Side-chain choices for a nanobody against a bacterial methyltransferase domain

How can one binder satisfy charged side chains, exposed backbone and hydrophobic groups that lie side by side? That is the problem at this site, formed by helices and loops of a bacterial methylated-DNA-[protein]-cysteine S-methyltransferase DNA binding domain-containing protein.

Target sequence: MKTFQKIYEIVSHIPKGKVLTYKKVAELAGTKNARIVGFAMHSNKDTKLVPCHRVVGSTGKLIGYARGGIQRKKEILEKEGVYFLDNQTVDLSKSLFTSDFSIL

Starting nanobody: AVQLQASGGGFVQPGGSLRLSCAASGFTYPISIMGWFRQAPGKEREFVSSIWGIVKRTNYADSVKGRFTISRDNSKNTVYLQMNSLRAEDTATYYCAKRQKGPNGDYTTYWGQGTQVTVSS

The two are predicted to dock like this:
Amino acid sequence: MKTFQKIYEIVSHIPKGKVLTYKKVAELAGTKNARIVGFAMHSNKDTKLVPCHRVVGSTGKLIGYARGGIQRKKEILEKEGVYFLDNQTVDLSKSLFTSDFSIL
Amino acid sequence: AVQLQASGGGFVQPGGSLRLSCAASGFTYPISIMGWFRQAPGKEREFVSSIWGIVKRTNYADSVKGRFTISRDNSKNTVYLQMNSLRAEDTATYYCAKRQKGPNGDYTTYWGQGTQVTVSS
Repeated sequence: MKTFQKIYEIVSHIPKGKVLTYKKVAELAGTKNARIVGFAMHSNKDTKLVPCHRVVGSTGKLIGYARGGIQRKKEILEKEGVYFLDNQTVDLSKSLFTSDFSIL
Repeated sequence: AVQLQASGGGFVQPGGSLRLSCAASGFTYPISIMGWFRQAPGKEREFVSSIWGIVKRTNYADSVKGRFTISRDNSKNTVYLQMNSLRAEDTATYYCAKRQKGPNGDYTTYWGQGTQVTVSS
């Protein structure tokens, strides 16, 4: 299960108030299969260590959240300072995490 | 609390080599990124290199690529920086850093006190 462990490490470093996309998480984990990111997020047992709510679709759209659905995901992200374009879409121009994780 | 102890600095001639070490102790988490920054007198602290704990990723500032190598021994909670082909412009205090889970559950970067590297002819 090394791919899940890599995905969890990547997601754990997403700062509060920022998001990454499923596609970008997959790329950083060394896979072309963005669907496996969704499986890893669904399987996540420690949401404080691995903030899976900070992973969104490629347009910023909220796709799902196992811990209370899309509305709960939006509520958490808003409290963290994430900006939205509409009820279900994150404003990636403001809230996408673009720093190189390799720098810290 | 996490403590970071950097060592291995010293005086060296241009073209020489040094190996820095940074041992982490205290409250450890298995997921972290560790790395090195440096600060010369009168300059801002700048990134040198980083290495991930699980994902096989390393990164280097352009100024040190090909000369410096970062490595990590997770069993000792230690990161190393092998510095080869040293130049006068590498003179700085070198700080190690560790990004891990903080007390509020978000990841935070922790800093060591630093170790001095001086390259002089």

Every structure and binding outcome here is a judgment from computer modelling, with nothing measured. Numbering runs sequentially along each chain rather than by an antibody scheme, and residues belong to the binder unless assigned to the target. Each mutant is compared with the parent sequence, the best design up to that point.

1. Could S32R/G53P strengthen binding to the target? Result: No, it is predicted to weaken binding, and the parent sequence stays. In the parent, S32 of CDR1 grazes target E9 and H13, while the backbone of G53 in CDR2 hydrogen-bonds to target E9. The mutant has no reliable placement. Proline lacks a backbone NH and could break that bond, though arginine may also contribute.

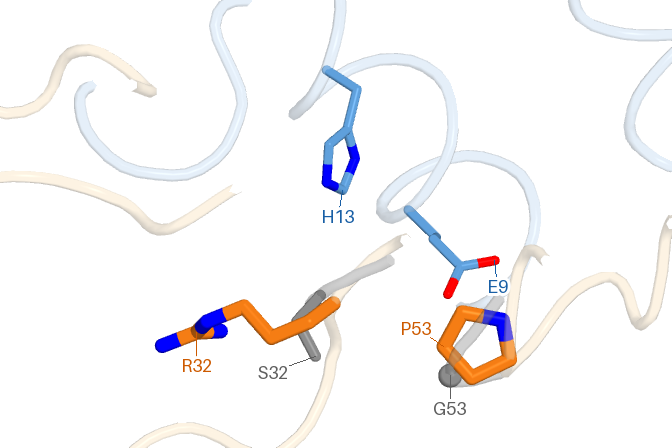
S32R/G53P near target E9 and H13, with old side chains gray, new ones orange and target residues blue. Only one of the repeated predictions is pictured each time, with dashes for its possible hydrogen bonds; some don't hold up in repeat predictions, and the text doesn't count them.

2. Does W52M/V55T make the nanobody bind better? Result: Yes, predicted binding rises, and both CDR2 changes are kept. M52 covers the same target residues as tryptophan: E9, I10, H13 and F101. T55 still rests against target K6 and I10, keeps its backbone bond to target E9 and adds a side-chain hydrogen bond there. A valine-shaped residue with a hydroxyl plausibly suits this carboxylate, but neither change is tested alone.

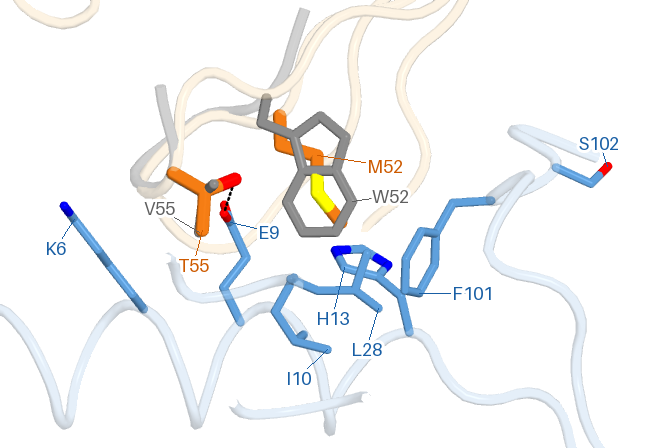
W52M/V55T with target K6, E9, I10, H13 and F101.

3. In what direction, if any, does I33V/R57F move binding? Result: Sharply downward in the prediction, so the parent stands. I33 of CDR1 nestles against target H13, F101 and I103, and R57 of CDR2 lies against target L28. The mutant cannot be placed with confidence. Shortening the isoleucine may loosen hydrophobic packing, or a rigid ring may fit poorly at 57.

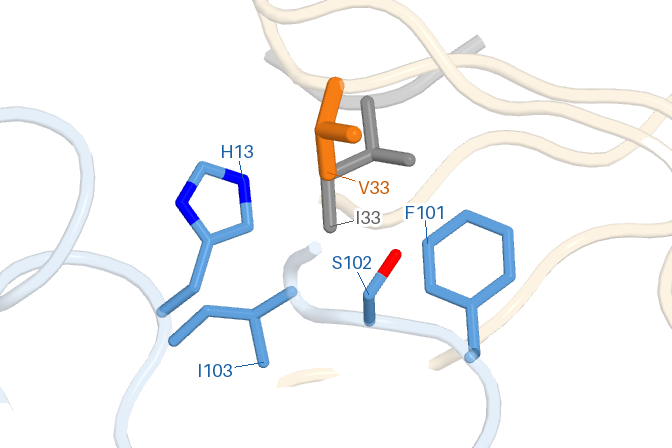
I33V with target H13, F101, S102 and I103.

4. How does I31S/T109K change affinity? Result: It is predicted to raise it, and both changes carry forward. In CDR1, S31 stays against target E9 and adds a hydrogen bond from its backbone to target H13. In CDR3, K109 bonds to the backbone of target L104, whereas threonine reaches that of target I103. K101 and Y107 also gain bonds to the target backbone, suggesting that CDR3 settles differently.

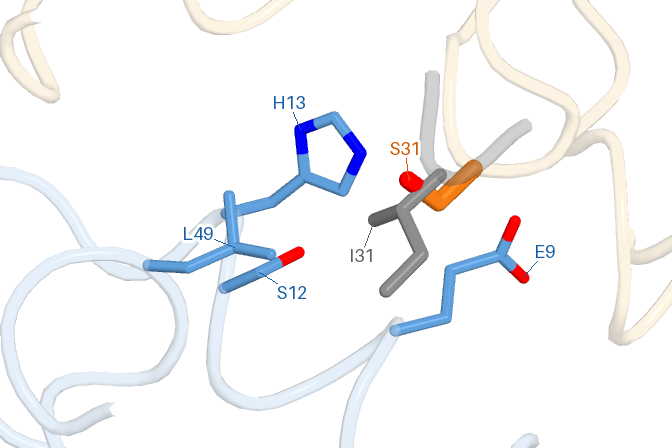
I31S with target E9, S12, H13 and L49.

5. Following I33F/N59R, how does the binder compare with the parent sequence? Result: It is expected to bind far worse and is set aside. F33 keeps target H13 and F101 but trades target I103 for L104. In CDR2, R59 turns a glancing contact into packing against target D100 and S102, with a salt bridge to the aspartate. These contacts do not explain the drop, though the ring may be too bulky.

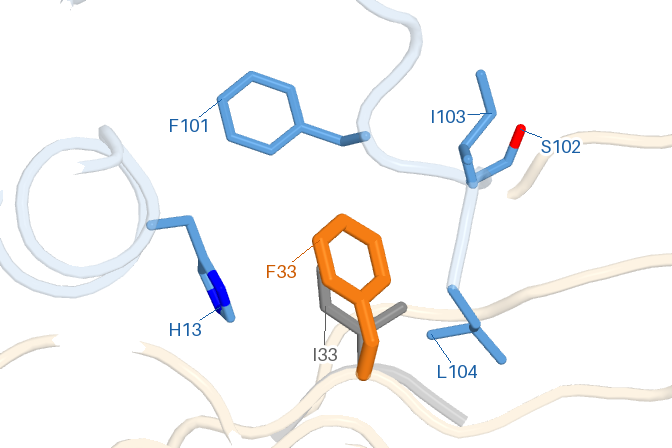
I33F with target H13, F101, I103 and L104.

6. Could R57S/K109G boost binding? Result: No, predicted binding falls greatly, and neither change is kept. The parent's long side chains at 57 and 109 lean on target L28 and L104, respectively. No dependable complex emerges for the mutant, perhaps because serine and glycine are too small to supply that packing.

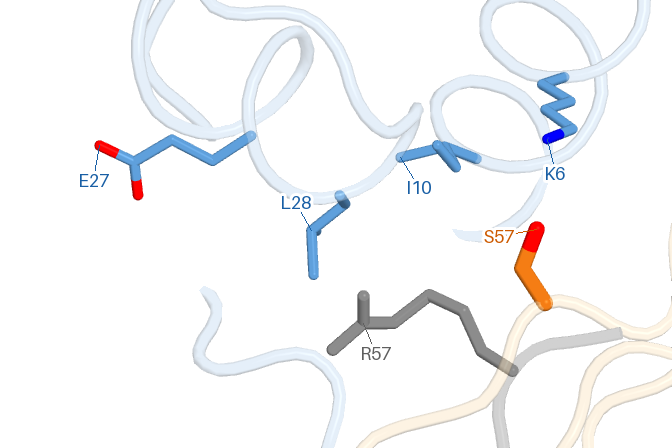
R57S with target K6, I10, E27 and L28.

7. Does G53N/K101Q improve binding? Result: No, computed binding stays about the same, and the parent remains. N53 preserves the backbone bond to target E9. K101 bonds to the backbone of target S12, K48 and L49, whereas Q101 bonds to target S12 and H13. N104 gains a backbone bond with target K48 as S31 and Y107 lose bonds to target H13, so gains and losses may cancel.

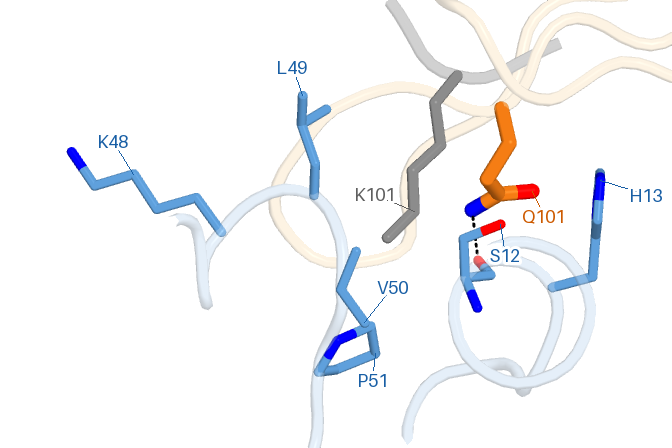
K101Q with target S12, H13, K48 and L49.

8. Which way, if any, does K109T move binding? Result: Predicted binding roughly stays put, and K109 is retained. Threonine still touches target L104, while its hydrogen bond returns to the backbone of target I103. W111 gains contact with target L104, and F47 loses target S102. The tie suggests that I31S supplies most of the gain in mutant 4.

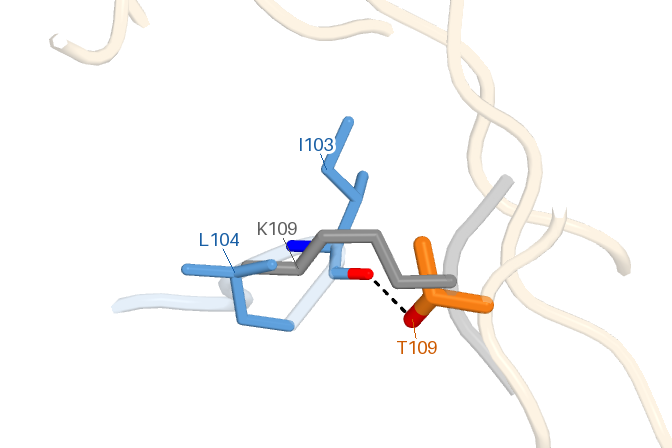
K109T with target I103 and L104.

9. What does I33V/M52A do to affinity? Result: It lowers modelled affinity steeply, leaving the parent in place. I33 and M52 both press against target H13, and methionine also covers target E9 and I10. The mutant's position on the target is uncertain. Trimming both side chains plausibly leaves a gap around the histidine.

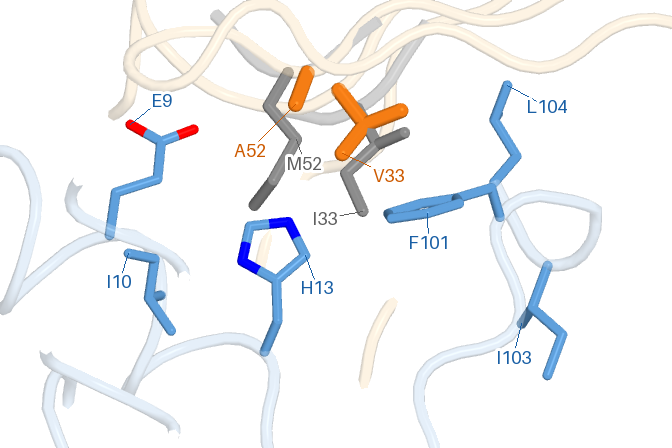
I33V/M52A with target E9, I10, H13, F101 and I103.

10. With T55N/R99Y, how does the nanobody compare with its parent? Result: It is predicted to bind far worse and is dropped. In the parent, T55 hydrogen-bonds to target E9, and R99 of CDR3 to target H13. No trustworthy arrangement is found for the mutant. Asparagine may miss threonine's packing against target K6 and I10, or tyrosine may substitute poorly for the flexible arginine.

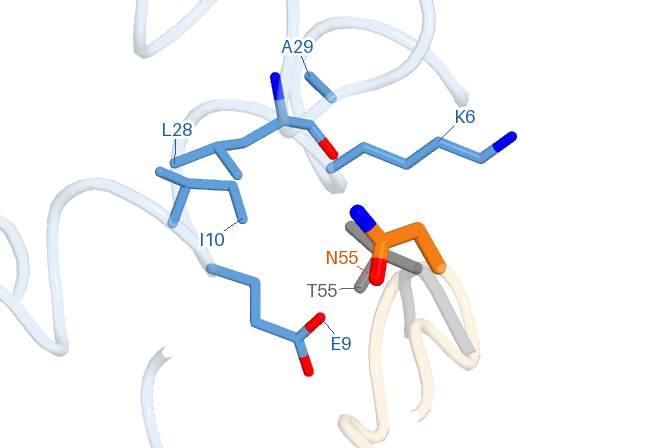
T55N, overlaid on the parent's pose, with target K6, E9, I10 and L28.

11. Could S31R/I33F tighten binding? Result: No, it is expected to weaken binding greatly, so the parent holds. R31 only brushes target E9 and lacks the backbone bond to target H13. F33 keeps target H13 and F101 but loses target I103, while Y107 and K109 lose hydrogen bonds. Phenylalanine at 33 again accompanies a large drop, which suggests a poor fit without isolating it.

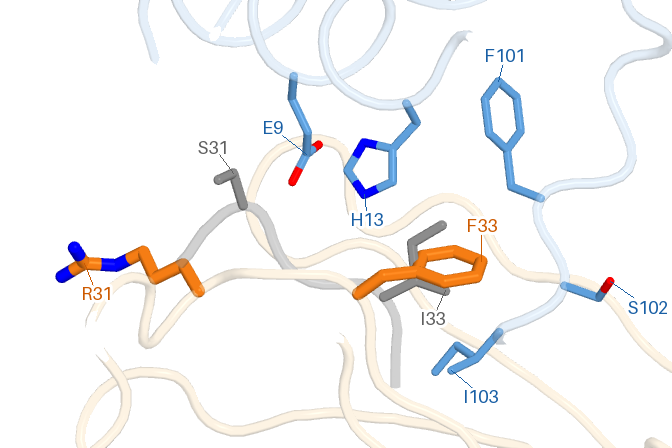
S31R/I33F with target E9, H13, F101 and I103.

12. Does Y107W make for better binding? Result: Yes, predicted binding goes up, and W107 joins the parent sequence. Tyrosine in this CDR3 position both packs against and hydrogen-bonds to target S12 and H13, whereas tryptophan simply lies against the histidine. S31 also loses its bond to target H13, and I33 its contact with target F101. The gain belongs to this change, but the contacts do not account for it. Perhaps the broader ring covers the histidine better.

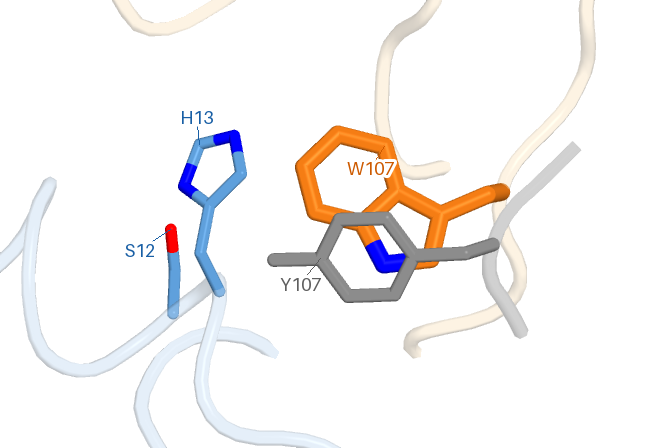
Y107W with target S12 and H13.

13. In what direction, if any, does Y29T/G105L shift binding? Result: Far downward by computation, and both changes are discarded. Y29 of CDR1 rests on target L49, and G105 of CDR3 skims target K48 and L49. The mutant yields no convincing complex. Losing the ring may remove useful packing, or leucine may crowd a loop that needs glycine's flexibility.

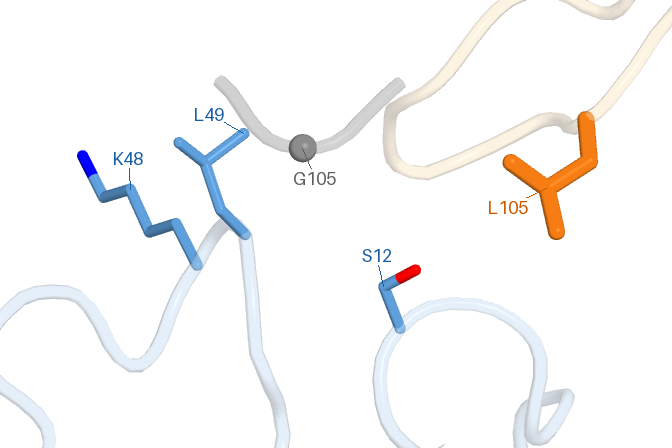
G105L, overlaid on the parent's pose, with target S12, K48 and L49.

14. How does S31I/D106E affect affinity? Result: It raises predicted affinity, and both changes are adopted. S31 touches target E9, while the restored isoleucine lies against target S12 and L49. Neither acidic residue at 106 in CDR3 holds a lasting target contact. Isoleucine sits differently than in the starting nanobody, where it meets target E9, so its value may depend on its neighbours. An indirect effect of E106 remains possible.

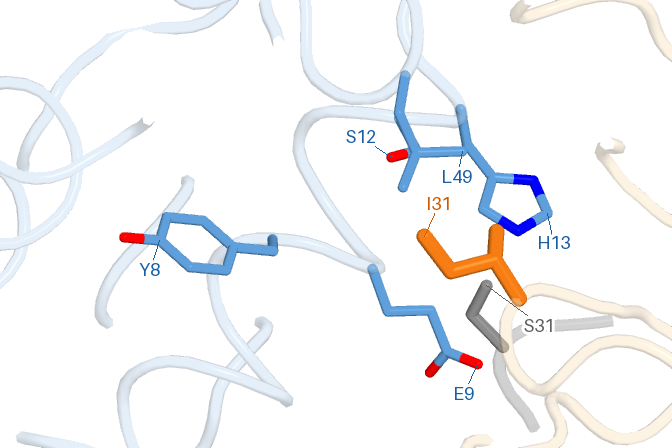
S31I with target Y8, E9, S12, H13 and L49.

15. After I31F/K109S, how does binding compare with the parent's? Result: It is predicted to be comparable, and the parent is kept. F31 extends beyond target S12 and L49 to target Y8, E9 and V50, while S109 gives up lysine's hold on target L104. The wider packing may offset that loss, or both changes may matter little.

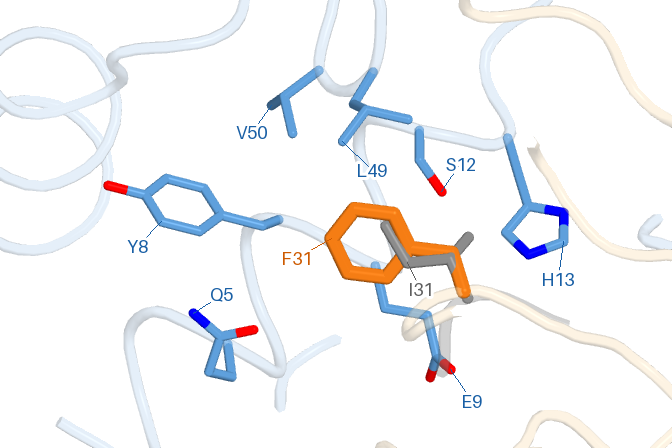
I31F with target Y8, E9, S12, L49 and V50.

16. Could A97L/K101I enhance binding? Result: No, a large loss is predicted, and neither CDR3 change is kept. A97 grazes target L104, but L97 makes no consistent contact. I101 still touches target L49, yet its side chain cannot hydrogen-bond to the backbone of target S12 and L49 as lysine does. I31 loses its packing there too. The missing polar anchor is a plausible cause, though L97 could also distort the loop.

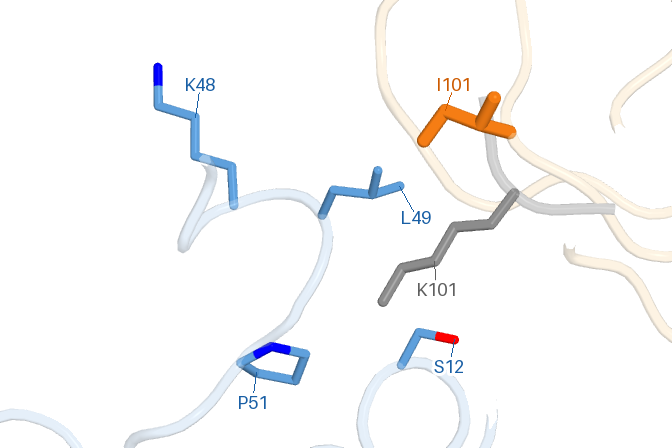
K101I with target S12, K48, L49 and P51.

The best design overall is mutant 14, which differs from the start by W52M/V55T/D106E/Y107W/T109K. It is predicted to bind far better than the starting nanobody, with a confidently modelled interface.

Final sequence: AVQLQASGGGFVQPGGSLRLSCAASGFTYPISIMGWFRQAPGKEREFVSSIMGITKRTNYADSVKGRFTISRDNSKNTVYLQMNSLRAEDTATYYCAKRQKGPNGEWTKYWGQGTQVTVSS

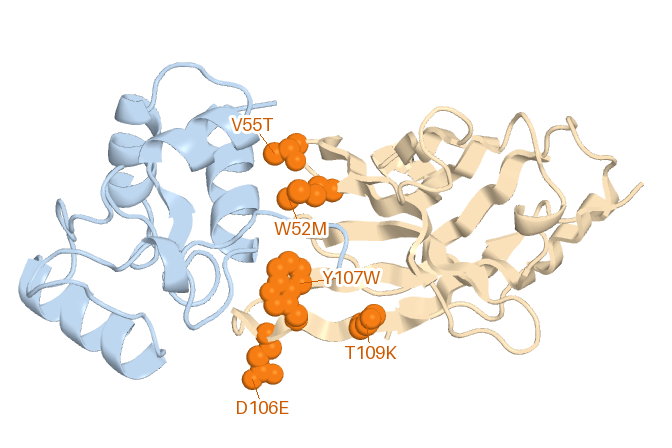
The final complex, with the target pale blue, the binder pale orange and side chains that differ from the start as orange spheres.

What, then, does this target want? The predictions favor a CDR2 whose backbone at 53 to 55 hydrogen-bonds to target E9, with a flexible hydrophobe at 52 and a small, branched, hydroxyl-bearing residue at 55. They favor surrounding target H13 with I33, M52 and a broad aromatic ring at 107. Position 101 appears to need a hydrogen-bond donor, lysine or glutamine, for the target backbone, while R57 lies against target L28 and F37 and R99 meet target L104. Positions 31 and 109 are more forgiving: serine, isoleucine or phenylalanine can serve at 31 depending on context, and lysine or threonine at 109.

The predictions disfavor proline at 53, valine or phenylalanine at 33, replacing R57 with serine or phenylalanine, and a purely hydrophobic residue at 101, as well as T55N/R99Y and Y29T/G105L. Each warning comes from paired changes, so the blame on any single residue remains an inference.